Interviewer: The target is the transcriptional regulator WhiB from Microthrix: MQTWQRNASCVGLDSSIFYPPTDREAGRAKAVCAECPVRQDCLEFALTVREKEGVWGGLTAVERQRLVRRRRRQRRAALASTG

The starting minibinder is: PSREEIARRIAKKVAKLLGLSEEDVLGTGERLGFDKELERILEESESAEEMKAGLRKAIAELKAKKKNYSMEEIMDAAVLMMMIREMISLLENQ

The predicted pose of the binder on its target:
């Protein structure tokens, strides 16, 4: 187990909290992640392993997909503006 | 190269991408109780196609068990599935 994983606020909690049936029911998971000292590490892990379900780093799968698209747009804009 | 060396190369790649140690990555199979099944698939498959089928079945089994895993086990499963996907990718390039 990685050091940041050991420090995650979700450790020891019922995993079903982080796999709600709908995104509307993600609030409990998001509240736990909001207090997590390693929330950003958790999010980056989920993006790298391409996790398709669940709340990771405070974001649902749909929100993670939007984030990836936003980062891609921002990288393209940054490259276009270099002078 | 041996199957053990291939597994080590994949573990090195995955560990670098995730910022993990190779020991943590290689340990995921044992911690989840999948090490014997994976060893059997790699040693007993007679063809690349048979091996890929066994590896895909292992991914499906991990996904099915995820609902019964702790958060620590879900994280290990995500790493292990990433390694298995890399193994499948190597076999597809043969």
């Amino acid at each position: 187990m990685q050091t940041w994983q050991r420090n995650a606020s979700c450790v020891g909690l019922d995993s079903s909290i982080f796999y709600p049936p709908t995104d509307r029911e993600a609030g409990r998971a998001k509240a736990v992640c909001a207090e997590c000292p390693v929330r950003q590490d958790c999010l980056e892990f989920a993006l790298t392993v391409r996790e398709k379900e669940g709340v990771w780093g405070g974001l649902t799968a749909v929100e993670r997909q939007r984030l990836v698209r936003r980062r891609r747009r921002q990288r393209r804009a940054a490259l276009a503006s270099t002078g | 190269p041996s199957r053990e060396e291939i597994a080590r190369r994949i573990a090195k790649k995955v560990a670098k991408l995730l910022g993990l140690s190779e020991e943590d990555v290689l340990g995921t199979g044992e911690r989840l109780g999948f090490d014997k099944e994976l060893e059997r698939i790699l040693e007993e498959s007679e063809s690349a196609e048979e091996m890929k089928a066994g590896l895909r079945k292992a991914i499906a089994e991990l996904k099915a068990k995820k609902k019964n895993y702790s958060m620590e086990e879900i994280m290990d499963a995500a790493v292990l599935m990433m390694m298995i996907r890399e193994m499948i990718s190597l076999l597809e390039n043969q």

Designer: Every structure and outcome here comes from computational prediction, not from measurement.

Interviewer: What do the binder mutations L17→E, K66→M and E92→D do together?

Designer: Predicted binding is weaker, and the mutant cannot be placed reliably. K66, in helix 4, lay against target Y19 and formed a salt bridge with target E51. Methionine cannot keep that bridge, a plausible cause, though the three mutations are not separated.

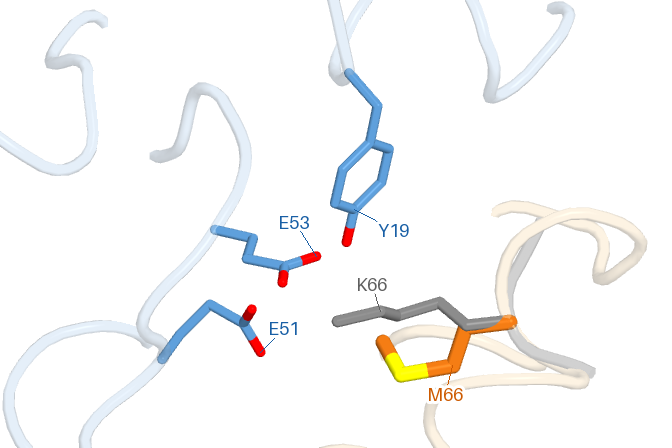
K66→M near target Y19, E51 and E53, with the old side chain gray, the new one orange and target residues blue. Each close-up shows one of several predicted models, with close polar atoms joined by dashes; the discussion ignores those that don't recur across predictions.

Interviewer: What about K66→R, I74→R and L90→H?

Designer: Predicted affinity is higher, and this becomes the baseline. R66 keeps the lysine's contacts and also pairs with target E53. In helix 5, I74 touched target Y19 and W56; arginine adds S15 and F18, plus hydrogen bonds to Y19 and the V55 backbone. Binder position 90 makes no lasting contact. Long, hydrogen-bonding arginines seem suited to this acidic and aromatic patch, though neither can be credited alone.

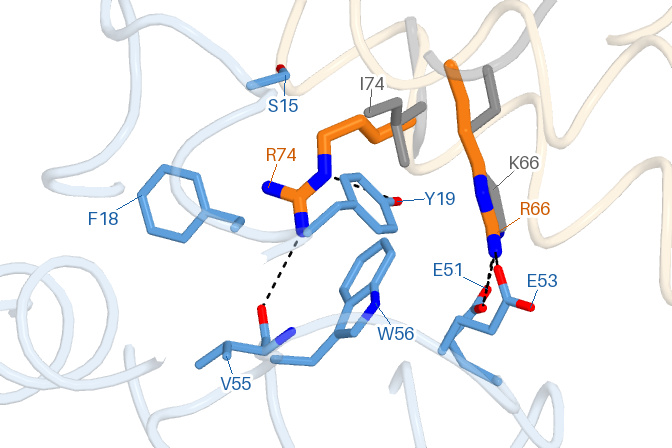
I74→R and K66→R among target S15, F18, Y19, E51, E53, V55 and W56.

Interviewer: And M82→S on that baseline?

Designer: Predicted binding is much stronger, so the serine is carried forward too. Methionine simply rested on target V49, while serine also hydrogen-bonds to its backbone. Binder K63 gains a salt bridge with target E53. The smaller side chain may let helix 5 sit more snugly.

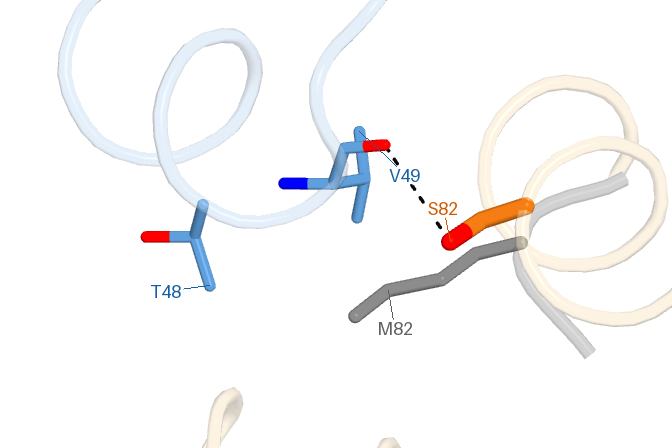
M82→S beside target T48 and V49.

Interviewer: How does L62→I fare?

Designer: It is predicted to be deleterious and is dropped. Neither side chain at this helix 4 position steadily touches the target. Binder R74 gains contact with target W56, so the contacts don't explain the decline.

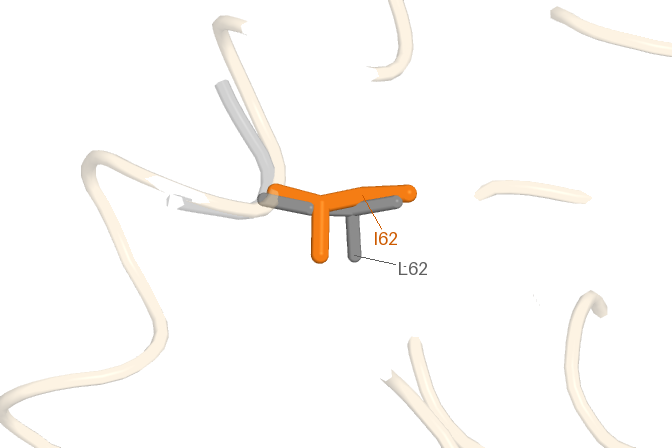
L62→I, with no target residue close enough to draw.

Interviewer: What happens with R31→H, R66→N and A78→R?

Designer: Predicted affinity is far lower, with no dependable binding geometry, and the baseline stays. R31 only grazed target M1, but R66 paired with target E51 and E53, and A78 sat against target F45 and W56. Losing the charge at 66 or crowding those rings with arginine could each contribute.

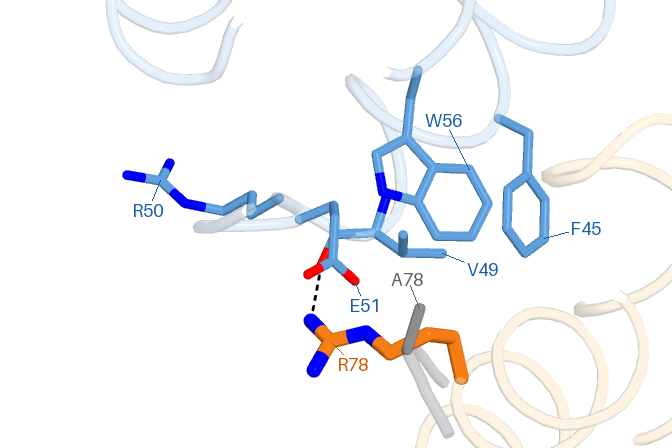
A78→R near target F45, V49, R50, E51 and W56.

Interviewer: And L17→E alone?

Designer: It is predicted to be neutral and is not kept. Leucine and glutamate both just brush target T48 from helix 1, so this position apparently need not be hydrophobic.

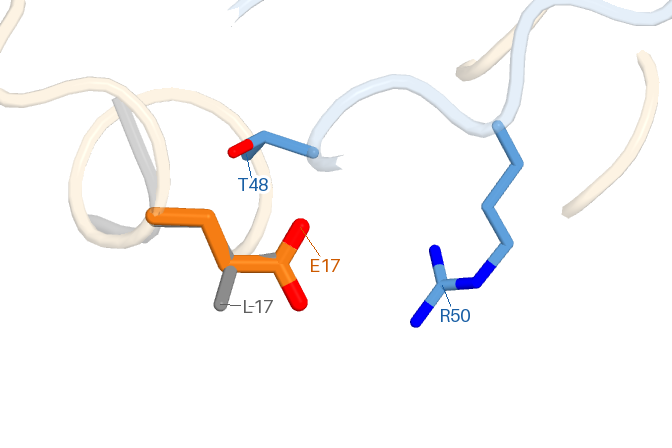
L17→E beside target T48 and R50.

Interviewer: What comes of V79→W, R85→E and E86→Q?

Designer: Much weaker predicted binding, so none is adopted. R85 donated hydrogen bonds to the target's V49 and R50 backbone; glutamate pairs with target K52 instead. Q86 loses a marginal contact with target R50. W79 keeps target F45 and adds V49, while binder L18 loses both, suggesting that the bulky ring displaces it. The blame cannot be divided here.

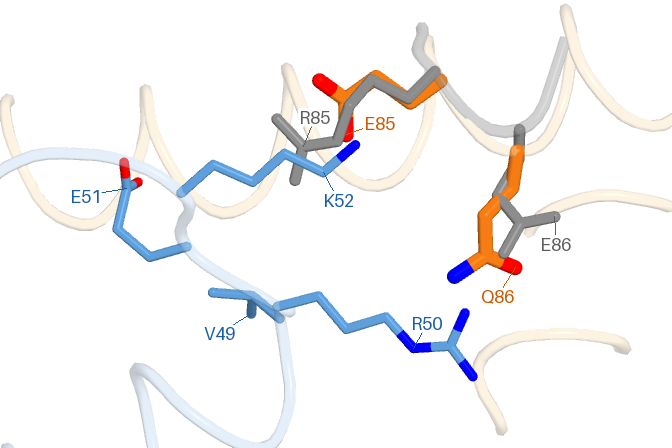
R85→E and E86→Q near target V49, R50, E51 and K52.

Interviewer: What does R9→A do?

Designer: Predicted affinity is essentially unchanged, and the baseline stands. Neither residue at this helix 1 position has a lasting target contact.

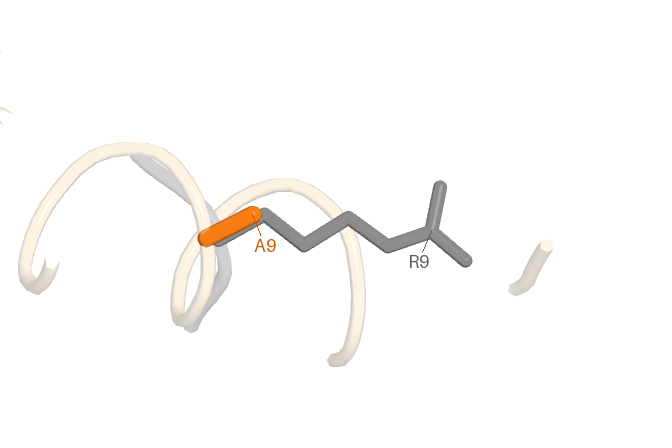
R9→A, with no target residue in drawing range.

Interviewer: And K13→R?

Designer: That is also predicted to be neutral, so lysine stays. The charge is preserved, and neither side chain steadily engages the target.

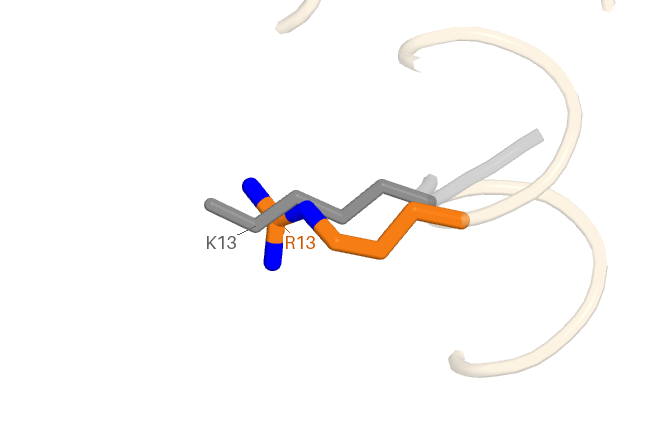
K13→R, with no target residue near enough to show.

Interviewer: How about L17→E, K63→R and E92→D?

Designer: Predicted binding is about the same, and the baseline is retained. R63 keeps the salt bridge to target E53, and binder E86 gains one to target R50 without evident benefit. Positions 17 and 92 remain peripheral. Their tolerance points toward K66→M as the first mutant's problem, although the background differs.

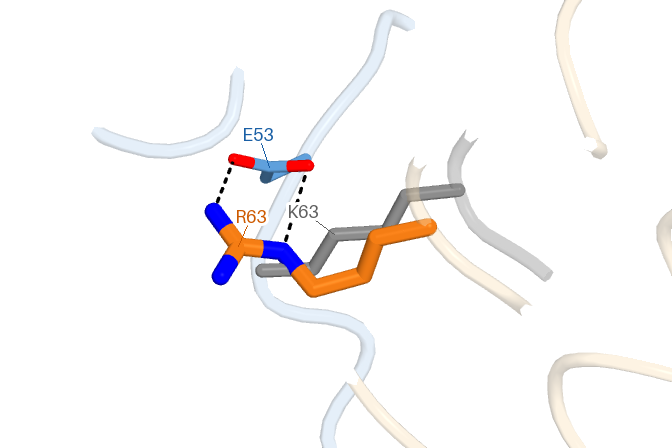
K63→R beside target E53.

Interviewer: What about L17→K?

Designer: Predicted affinity is far lower, so leucine stays. Lysine makes fuller contact with target T48, but binder S82 loses its hydrogen bond to target V49, and binder M75 and A78 lose target Q2 and W56, respectively. Since glutamate is tolerated, positive charge near target R50 may be what disturbs the fit.

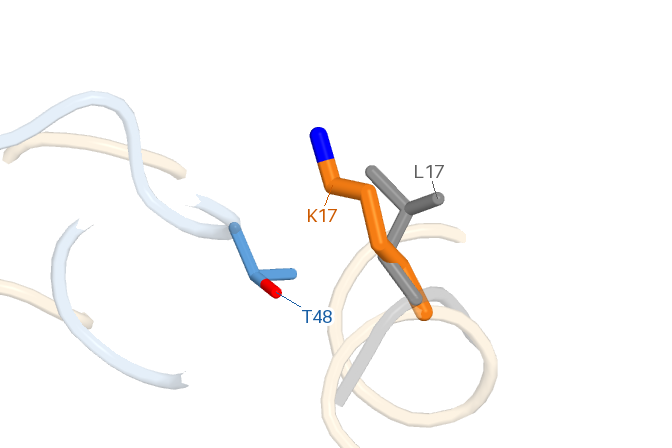
L17→K beside target T48.

Interviewer: How does V79→E turn out?

Designer: It is predicted to be strongly deleterious and is discarded. Glutamate still lies against target F45, but binder L18 loses target F45, T48 and V49. Tryptophan at 79 also came with lost L18 contacts, so this patch probably favors a compact, nonpolar side chain.

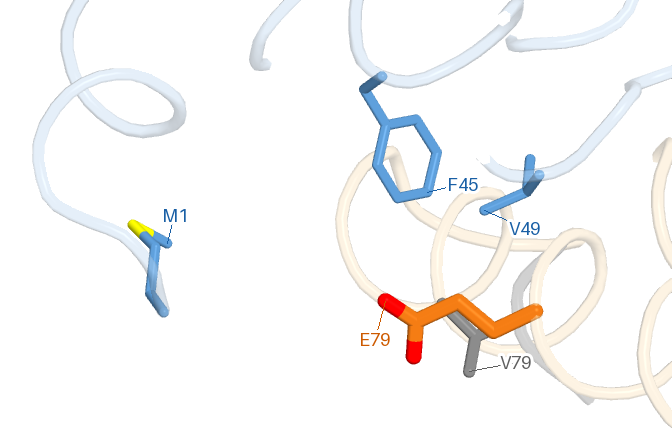
V79→E near target M1, F45 and V49.

Interviewer: And Y69→I, in the loop before helix 5?

Designer: Predicted binding is much weaker, and tyrosine remains. The backbone hydrogen bond to target S15 survives, but binder R74 leaves S15 in favor of target Y19 and W56. Tyrosine may help shape the loop, though its own contacts don't explain the loss.

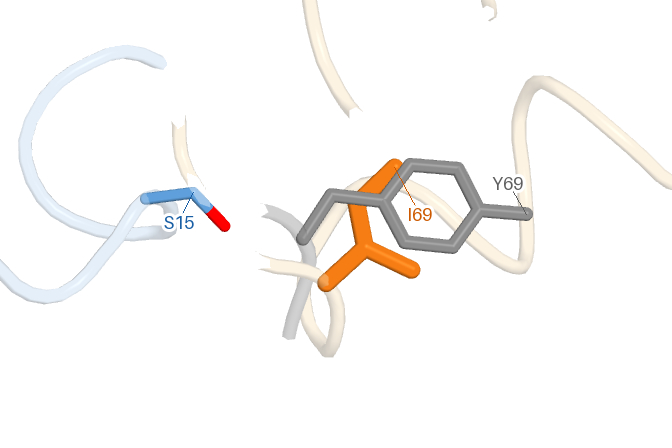
Y69→I beside target S15.

Interviewer: What do L20→I, R66→M and M71→E give?

Designer: Far lower predicted affinity and no trustworthy placement, so the baseline holds. L20 touched target M1, R66 paired with the target's glutamates, and M71 nestled against target W4 and C10. Removing salt bridges and pushing charge into a nonpolar site are both plausible causes.

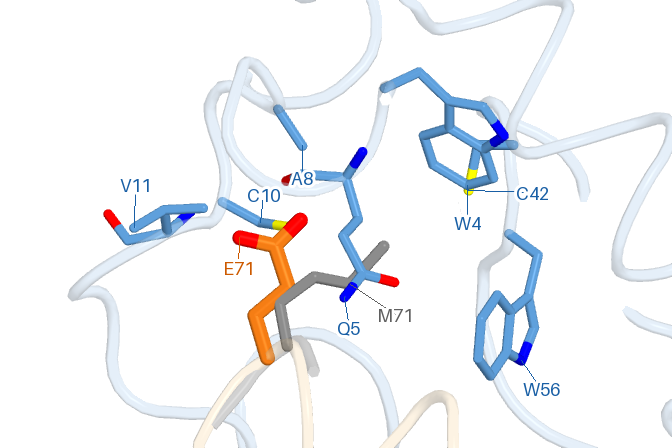
M71→E, laid onto the earlier design's pose, near target W4, Q5, C10 and W56.

Interviewer: What about L18→V, L20→I and Y69→S?

Designer: Together they are predicted to be highly deleterious, and none is kept. L18 spanned target F45, T48 and V49, whereas the shorter valine reaches only F45. I20 scarcely meets target M1, and S69 retains the backbone bond to target S15. Binder S82 also loses its hydrogen bond, and K63 its salt bridge. Reduced packing may matter, but so may replacing the tyrosine.

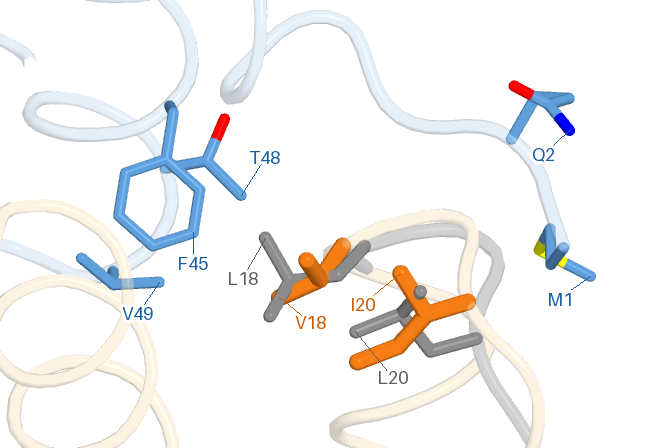
L18→V and L20→I near target M1, Q2, F45, T48 and V49.

Interviewer: And L18→Y, K67→Q and S82→M?

Designer: Predicted binding is far weaker, with no convincing bound arrangement, so the baseline stays. Methionine undoes the favorable serine mutation, and tyrosine may be too large for leucine's place. K67 touched target S16 and shared a backbone hydrogen bond with it, which glutamine could in principle keep. Their separate effects here are unknown.

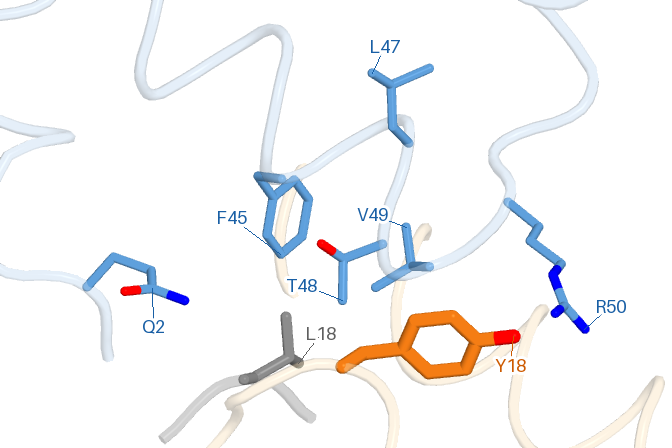
L18→Y, laid onto the earlier design's pose, near target F45, T48, V49 and R50.

Interviewer: What happens with L17→E, R66→Q and R74→V?

Designer: Predicted affinity is much lower, and the mutant, which has no reliable placement, is set aside. Glutamine lacks the charge to pair with target E51 and E53, and valine's side chain cannot hydrogen-bond to target S15. Since L17→E alone is neutral, losing one or both arginines is the likely cause.

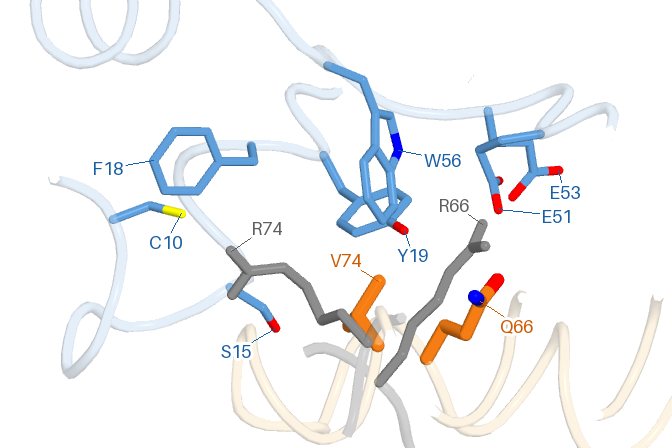
R74→V and R66→Q near target S15, Y19, E51, E53 and W56.

Interviewer: Which design is best overall?

Designer: The one carrying K66→R, I74→R, M82→S and L90→H, with a confidently modelled interface and much stronger predicted binding than the start: PSREEIARRIAKKVAKLLGLSEEDVLGTGERLGFDKELERILEESESAEEMKAGLRKAIAELKAKRKNYSMEERMDAAVLMSMIREMISHLENQ

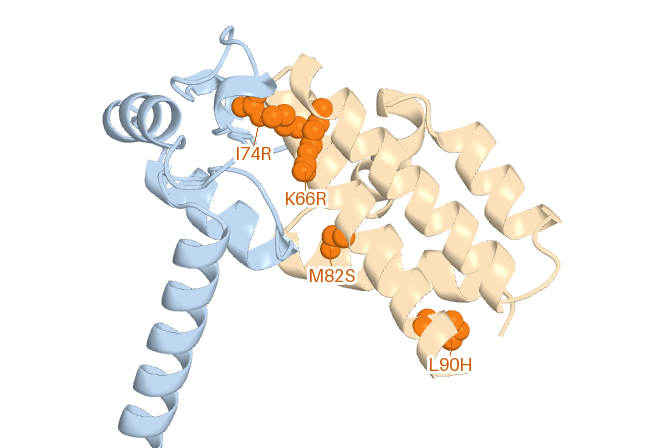
The final complex, with the target pale blue, the binder pale orange and side chains that differ from the start as orange spheres.

Interviewer: What does this target want from a binder?

Designer: The predictions favor a nonpolar core, with binder L18, M75, A78 and V79 covering the target's F45, V49 and W56, and binder M71 against target W4 and C10. Around it, they favor positive side chains at 63 and 66 for target E51 and E53, and arginine at 74 for target S15 and Y19. A small hydrogen-bonding serine at 82, the clearest single gain, joins binder R85 in holding the target backbone around V49. The loop does best with tyrosine at 69.

They argue against lysine at 17, isoleucine at 62 or 69, and glutamate at 79. With less certainty, because those mutations come in groups, they also disfavor resizing L18, adding bulk at 78 or 79, placing an acid at 71 or 85, and removing the positive charge at 66 or 74.